# Side-chain replacements in a nanobody against a DUF3168 protein

The target was a DUF3168 domain-containing protein from Paraburkholderia.

Target sequence: MANSINAIVRVALDPLVDDRVFPGAAPPNTPTPYIAYQRVGGADSDTLDGISTTRNARMQVAVWSTSCEASTVLMDQAMAALCGDAIKGKPIGEPVDAYEEATKLYGSRLDISIWYST

Starting nanobody, numbered sequentially along the chain: QVQLVESGGGLVQAGGSLRLSCAASGIIFSSYYMAWYRQDPGKQRALVARIINEKYPKYDDSVKGRFTISRDNAKNTVHLQMNSLKPEDTAVYYCNALRLIKAEEYWGQGTQVTVSS

Backbone model:
């Protein structure tokens, strides 16, 4: 597939974290900061005029860093990348703080609705 | 009609500098990832640098620290400042515009950069 939602999210977020953007979960011992993403849904779309294959994806984005402040800043940057003019993603709610005890990392999670063509 | 027009290529001695420019028309410029690719004879085009906004450019490892990509959304232009040029930088350089969510991609005609010893 020349255009996938996973590629769209990865290309947008790669510059923020030196390409440490992973589907689902990061490998063990990944250096921080890093970002994980996962498709968690999407709205149906019917083609009204027969010329569009527009799809919707609800993408969960999770950013991870060594402090709450760093993860908050990184999430703001991810939102700017996914919700700006190039992608026009729509945030669903506000970011939610997270802490992963096994890695002792601070995270922030947000779902973003993205319309794209295949 | 989308047009991407490159300028600034030419012949330069090793260690020298060139500044490539690409003027875009017929697109909503802020919606596009802008990039420079280069093509060596007999090889596929390879990404040199890409920029979505002014803050977070991405570079191929071979050009980091030597090349700088920038964009001017008010003038619909993207630039590649090429410093410390090496003979292996000799290639045809192409301007590229990508609207990722629509799978729309446009290419310029290319501009030759030749770096002599």
């Amino acid at each position: 597939m020349a255009n996938s939602i996973n590629a769209i999210v990865r290309v947008a977020l790669d510059p923020l974290v030196d390409d440490r953007v992973f589907p689902g979960a990061a490998p063990p011992n990944t250096p921080t900061p890093y970002i994980a993403y996962q498709r968690v849904g999407g709205a149906d779309s019917d083609t009204l005029d027969g010329i569009s294959t527009t799809r919707n994806a609800r993408m969960q984005v999770a950013v991870w860093s060594t402090s709450c402040e760093a993860s908050t800043v990184l999430m703001d940057q991810a939102m700017a990348a996914l919700c700006g003019d190039a992608i026009k993603g729509k945030p669903i709610g506000e970011p939610v703080d997270a802490y992963e005890e096994a890695t002792k990392l601070y995270g922030s999670r947000l779902d973003i609705s993205i319309w794209y063509s295949t | 009609q989308v047009q991407l027009v490159e300028s600034g290529g030419g012949l330069v001695q090793a260690g020298g500098s060139l500044r490539l420019s690409c003027a875009a028309s017929g697109i909503i410029f802020s919606s596009y990832y802008m990039a420079w690719y280069r093509q060596d004879p007999g090889k596929q085009r390879a990404l040199v640098a890409r920029i979505i906004n002014e803050k977070y450019p991405k570079y191929d490892d071979s050009v980091k620290g030597r090349f700088t990509i920038s964009r001017d959304n008010a003038k619909n232009t993207v630039h590649l400042q090429m410093n410390s040029l090496k003979p292996e930088d000799t290639a045809v350089y192409y301007c590229n515009a990508l609207r990722l969510i629509k799978a729309e991609e446009y290419w310029g005609q290319g501009t030759q950069v030749t770096v002599s010893s």

All structures and outcomes described here were predicted computationally, and none was tested by experiment.

## Arginine in place of Tyr56

In the starting nanobody, the initial incumbent, Tyr56 of CDR2 lay against target Pro15 and Leu16. The arginine mutant ranked far lower and was discarded. It could not be placed reliably on the target, probably because a charged side chain suited this nonpolar patch poorly.

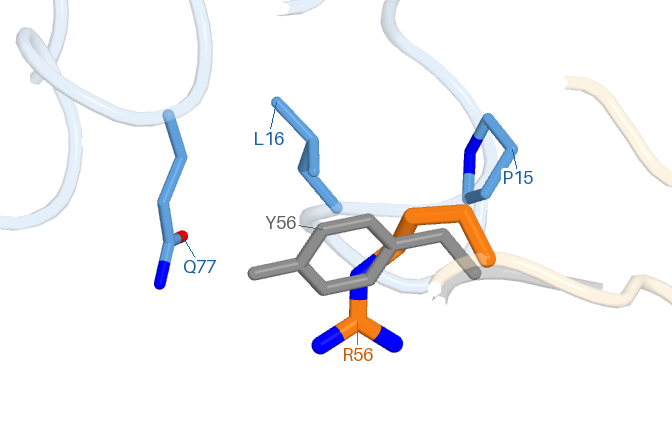
Arginine in place of Tyr56, overlaid on the incumbent's pose near target Pro15, Leu16 and Gln77, with the old side chain gray, the new one orange and target residues blue. In every panel, a dashed line is a polar contact in that particular model; the description keeps to bonds found in a majority of the models.

## Lysine in place of Arg50

Arg50 of CDR2 only grazed target Val11. Lysine here was predicted to impair binding. It grazed Val11 too, while binder Lys58 gained contact with target Pro15 and lost its salt bridge to target Asp14. Arginine may have helped to position neighboring side chains.

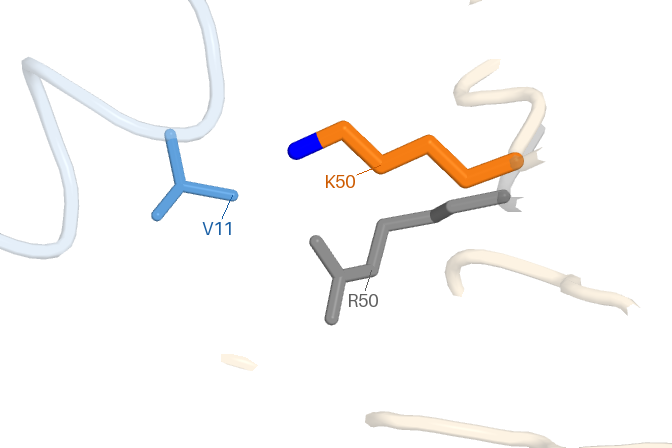
Lysine in place of Arg50, beside target Val11.

## Glutamate in place of Lys102

Lys102 of CDR3 had marginal contact with target Asn3, Thr54 and Ser117. Reversing its charge was computed to be unfavorable, even though glutamate formed a hydrogen bond to Ser117 and binder Lys58 met target Pro15. These gains did not explain the result; a positive charge may simply have suited the site better.

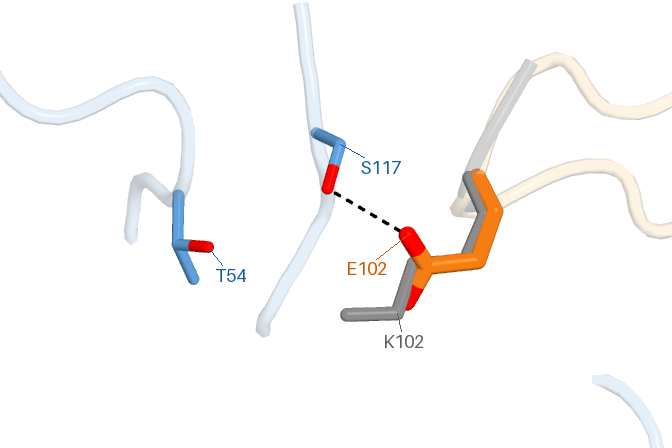
Glutamate in place of Lys102, with target Thr54 and Ser117.

## Aspartate in place of Ser31 and leucine in place of Ile101

Ser31 of CDR1 brushed target Asp85, Ala86 and Lys88. Ile101 of CDR3 rested against target Ile8, Ile87 and Tyr116, and its backbone was hydrogen-bonded to that of target Ser117. The double mutant ranked far below the incumbent. No dependable complex emerged, and this mutant alone could not show which replacement was responsible.

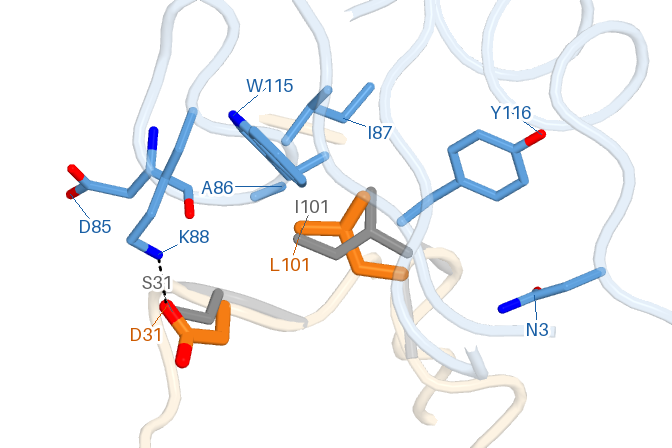
Aspartate in place of Ser31 and leucine in place of Ile101, with target residues including Asp85, Ile87, Lys88 and Tyr116.

## Phenylalanine in place of Leu100

Leu100 of CDR3 contacted target Ile8 and Val11 and made a backbone hydrogen bond with target Asn3. Phenylalanine was predicted to impair binding severely, leaving the nanobody's position uncertain. The rigid ring was probably too bulky to fit against this helix.

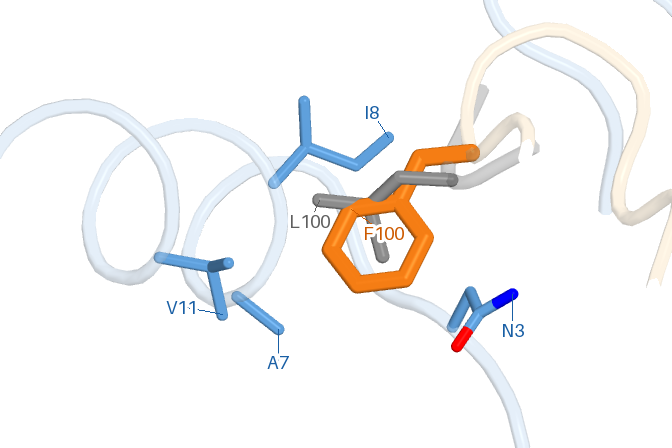
Phenylalanine in place of Leu100, near target Asn3, Ala7, Ile8 and Val11.

## Leucine in place of Ile101

This replacement was next made alone, at the residue lying against target Ile8, Ile87 and Tyr116. It was computed to be highly unfavorable and gave no reliable binding mode, enough to account for the earlier double mutant. Since the two residues are isomers, shape probably mattered: isoleucine branches at the beta carbon, which may have suited both the site and the backbone pairing with target Ser117.

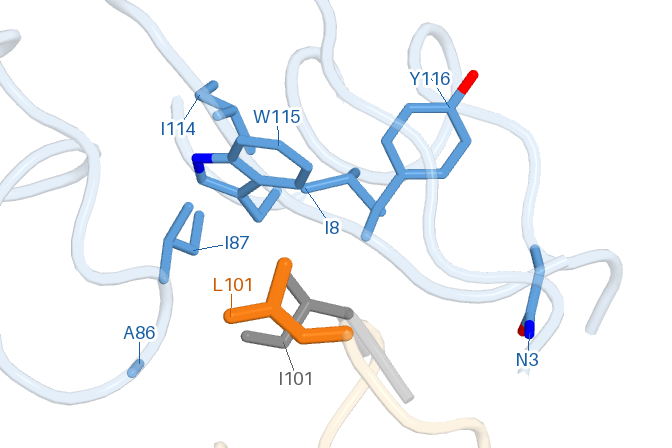
Leucine in place of Ile101, with target residues including Ile8, Ile87 and Tyr116.

## Glutamate in place of Tyr56

An acidic side chain replaced the ring covering target Pro15 and Leu16. The mutant ranked much lower, with no well-defined placement. Together with the arginine result, this suggested that the patch disfavored charge of either sign.

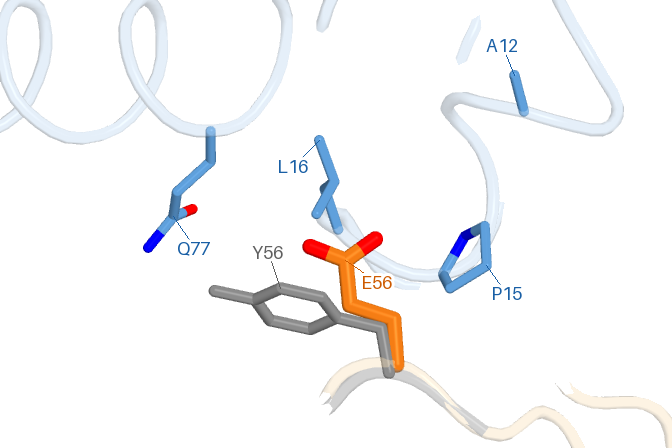
Glutamate in place of Tyr56, overlaid on the incumbent's pose near target Ala12, Pro15, Leu16 and Gln77.

## Glutamate in place of Ala103

Ala103 of CDR3 made only glancing contact with target Asn3. Glutamate was predicted to impair binding greatly, and no trustworthy complex was obtained. A long, acidic side chain may have been hard to accommodate beside the target's N-terminal segment.

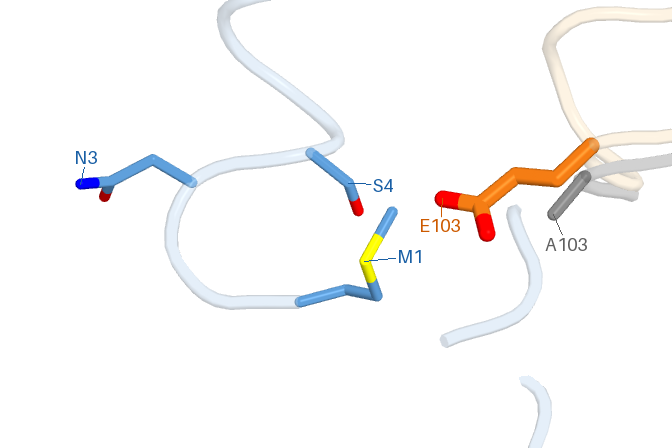
Glutamate in place of Ala103, near target Met1, Asn3 and Ser4.

## Glycine in place of Ser30

Ser30 of CDR1 sat against target Asp85 and was hydrogen-bonded to it. With glycine, the mutant ranked lower. Only faint contact with target Asp85 and Ala86 remained, so lost side-chain contact or a looser loop was the likely cause.

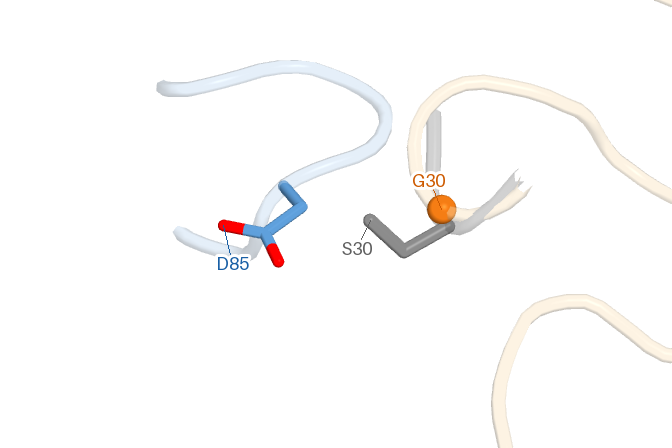
Glycine in place of Ser30, beside target Asp85.

## Alanine in place of Pro57

Pro57 of CDR2 made little contact with the target, just skimming Pro15. Alanine was computed to be favorable, and this mutant became the incumbent. Its own contact was equally slight, but binder Ile52 now rested on target Pro15. Removing proline's backbone constraint may have let the loop settle closer.

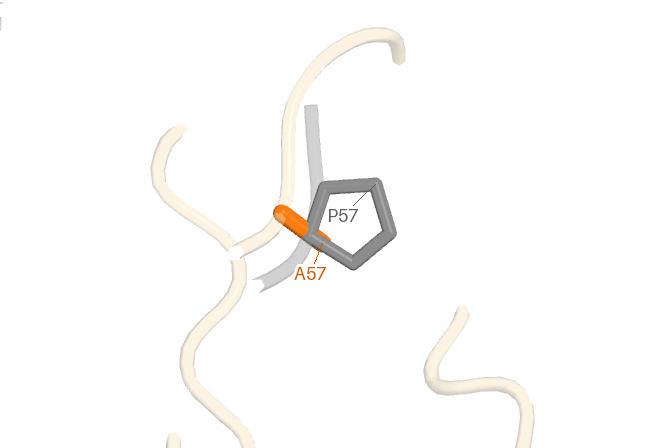
Alanine in place of Pro57, with no target residue near enough to be drawn.

## Serine in place of Arg50 and leucine in place of Ile52

In CDR2, Arg50 skirted target Val11, and Ile52 lay on target Ala12 and Pro15. The pair ranked far lower than the incumbent. Ser50 made no consistent target contact, and Leu52 met target Ala12, Ala81 and Ala86. Binder Ala103 reached target Asn3, but binder Tyr33 lost target Ala12 and Ala86, and binder Ile101 lost target Ile8. The hydrophobic center appeared disturbed, though neither replacement could be singled out.

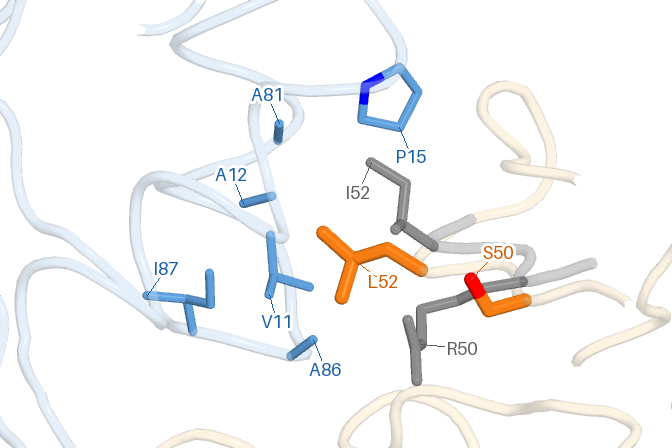
Serine in place of Arg50 and leucine in place of Ile52, with target residues including Val11, Ala12, Pro15 and Ala81.

## Isoleucine in place of Leu100

The incumbent's Leu100 leaned on target Ile8 and Val11. Isoleucine was predicted to improve binding and was carried forward. It contacted target Ile8 and Ile87, while binder Ile101 gave up its contact with Ile8. A compact, beta-branched side chain probably bridged the target's helix and adjacent loop better than leucine or phenylalanine.

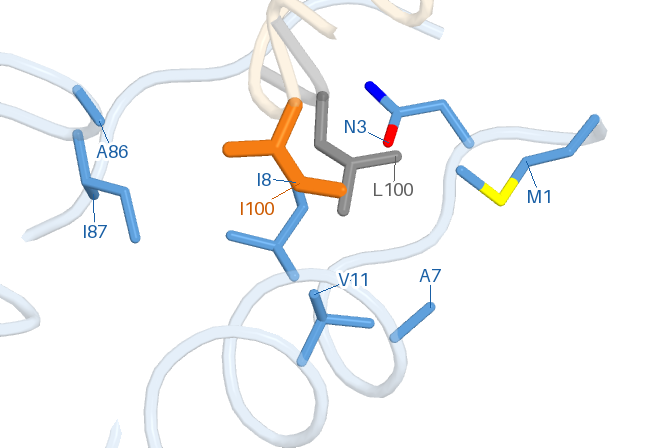
Isoleucine in place of Leu100, with target residues including Ile8, Val11 and Ile87.

## Aspartate in place of Ser31 and phenylalanine in place of Tyr33

In CDR1, Ser31 lightly touched target Asp85, Ala86 and Lys88, and Tyr33 covered target Val11, Ala12 and Ala86. This mutant ranked higher and became the incumbent. Asp31 formed a salt bridge with Lys88, and Phe33 kept the tyrosine's contacts and added target Ile87. Binder Ile52 reached target Ala81, although binder Ser30 lost its hydrogen bond to target Asp85. The charge pair and the removal of a hydroxyl from nonpolar surroundings could each have helped, but their effects were not separated.

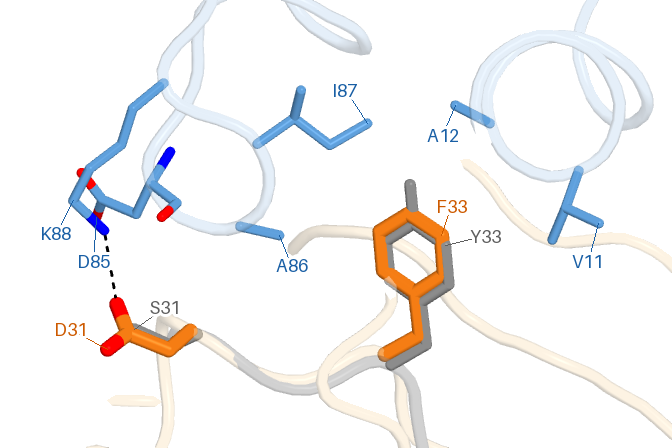
Aspartate in place of Ser31 and phenylalanine in place of Tyr33, with target residues including Val11, Ala86, Ile87 and Lys88.

## Threonine in place of Tyr56

By this stage, Tyr56 lay against target Leu16 and Gln77. Threonine left the ranking essentially unchanged, so the incumbent was retained. Thr56 contacted target Pro15, and binder Ile52 lost target Ala12. A small, uncharged residue apparently could stand in for the ring.

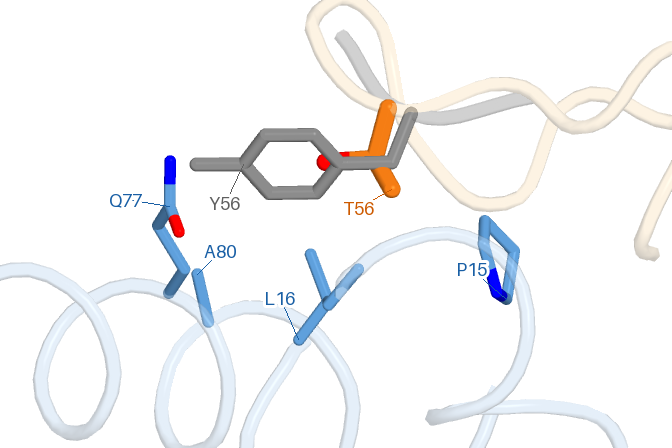
Threonine in place of Tyr56, near target Pro15, Leu16, Gln77 and Ala80.

## Valine in place of Ala103

Ala103 now sat against target Asn3. Valine was computed to be about neutral and was not adopted. It kept that contact, while binder Ile101 regained target Ile8 and binder Lys102 lost a hydrogen bond to target Ser117. The site seemed to tolerate modest nonpolar bulk.

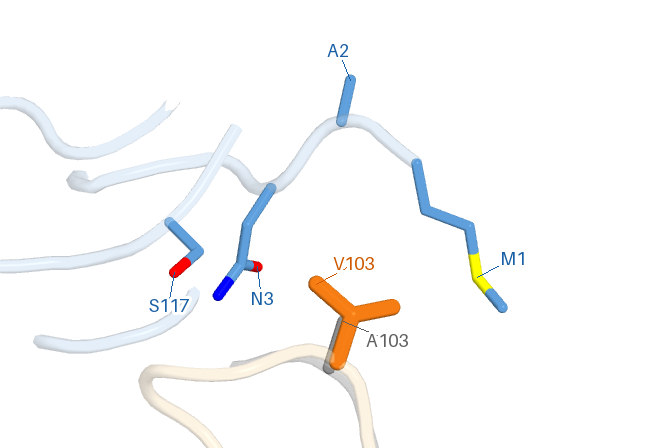
Valine in place of Ala103, near target Met1, Ala2, Asn3 and Ser117.

## Phenylalanine in place of Asp31 and valine in place of Phe33

Asp31 paired with target Lys88, and Phe33 spanned target Val11, Ala12, Ala86 and Ile87. Replacing both was predicted to impair binding sharply. The nanobody adopted a different orientation, with Phe31 making no stable contact and Val33 meeting target Val73 and Gln77. Losing the salt bridge, the central ring or both probably undid the original arrangement.

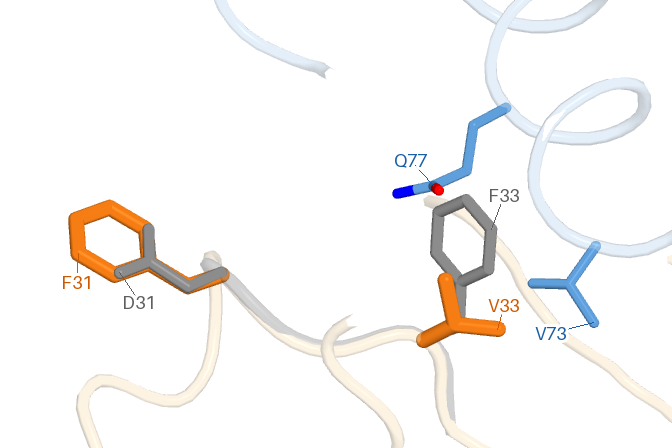
Phenylalanine in place of Asp31 and valine in place of Phe33, with the incumbent overlaid on the mutant's pose near target Val73 and Gln77.

## Isoleucine in place of Tyr56 and glutamate in place of Ala103

Tyr56 contacted target Leu16 and Gln77, and Ala103 contacted target Asn3. The combination was computed to be strongly unfavorable. Ile56 met target Pro15, Leu16 and Ala81, and Glu103 lay against Asn3 with a hydrogen bond to its backbone. Binder Ile101 gained target Ile8, and binder Ile52 lost target Ala12. These contacts did not explain so large a drop. Glutamate was the likelier cause, given its earlier result, but isoleucine was never tested alone.

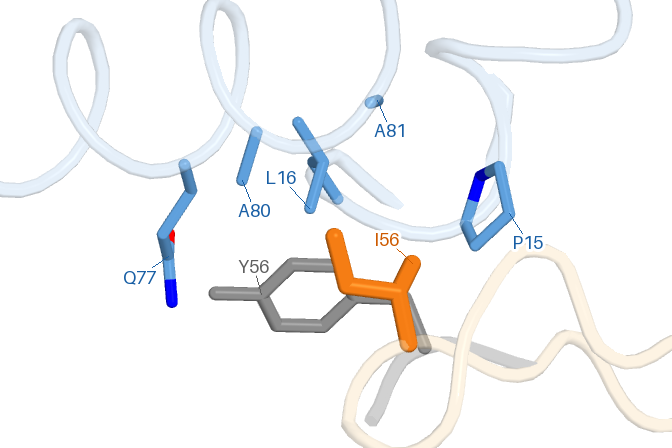
Isoleucine in place of Tyr56, with target residues including Pro15, Leu16 and Ala81.

## Aspartate in place of Phe33

Phe33 occupied the surface formed by target Val11, Ala12, Ala86 and Ile87. The aspartate mutant ranked far lower and could not be positioned with confidence. A short carboxylate would probably leave this hydrophobic surface uncovered, and would be costly to bury.

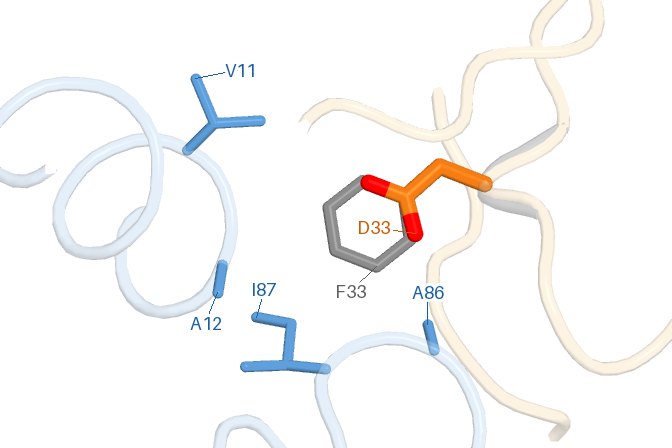
Aspartate in place of Phe33, overlaid on the incumbent's pose near target Val11, Ala12, Ala86 and Ile87.

## Arginine in place of Lys102

The incumbent's Lys102 was hydrogen-bonded to target Ser117. Arginine made little difference to predicted binding, and lysine was kept. Arg102 only brushed target Asn3 and Ser117, suggesting, alongside the glutamate result, that charge mattered more than the hydrogen bond.

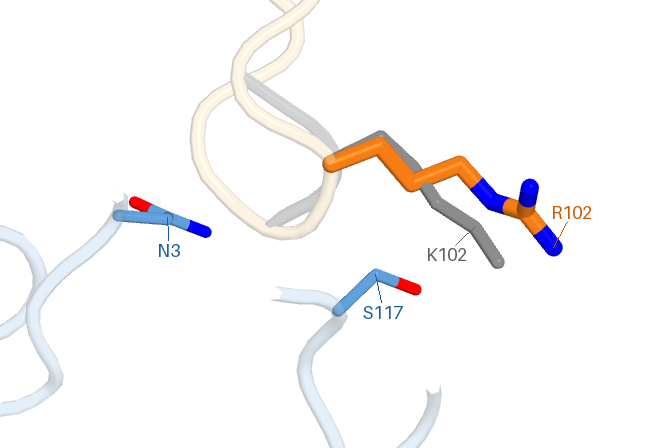
Arginine in place of Lys102, near target Asn3 and Ser117.

## The resulting design

The best design carried aspartate in place of Ser31, phenylalanine in place of Tyr33, alanine in place of Pro57 and isoleucine in place of Leu100. It ranked far above the starting nanobody, and its interface was predicted with confidence.

Final sequence: QVQLVESGGGLVQAGGSLRLSCAASGIIFSDYFMAWYRQDPGKQRALVARIINEKYAKYDDSVKGRFTISRDNAKNTVHLQMNSLKPEDTAVYYCNALRIIKAEEYWGQGTQVTVSS

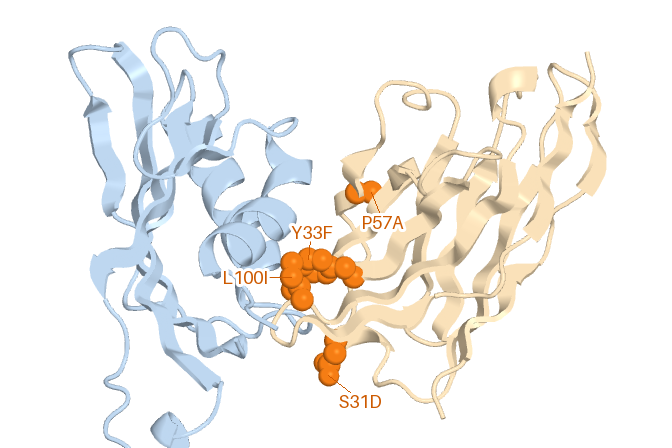
The whole final complex, with the target pale blue, the binder pale orange and the side chains that differ from the start as orange spheres.

## What the predictions favored

The predictions favored closely fitted nonpolar side chains over target Ile8, Val11, Ala12, Ala86 and Ile87. The binder supplied an aromatic ring at position 33 and isoleucines at 100 and 101, with the latter also contacting target Tyr116 and pairing with the backbone of target Ser117. Binder Ile52 extended this coverage to target Pro15 and Ala81, while position 56 accepted uncharged tyrosine or threonine and position 57 did better with alanine than proline.

Around this center, the favored design paired binder Asp31 with target Lys88, binder Lys58 with target Asp14 and Asp19, and framework Lys64 with target Asp18, although none of these salt bridges was tested in isolation. It also kept serine at binder position 30, arginine at 50, a basic residue at 102 and a small nonpolar residue at 103.

The predictions argued against charge at binder position 56, acidic residues at 33, 102 and 103, glycine at 30, lysine at 50, phenylalanine at 100 and leucine at 101.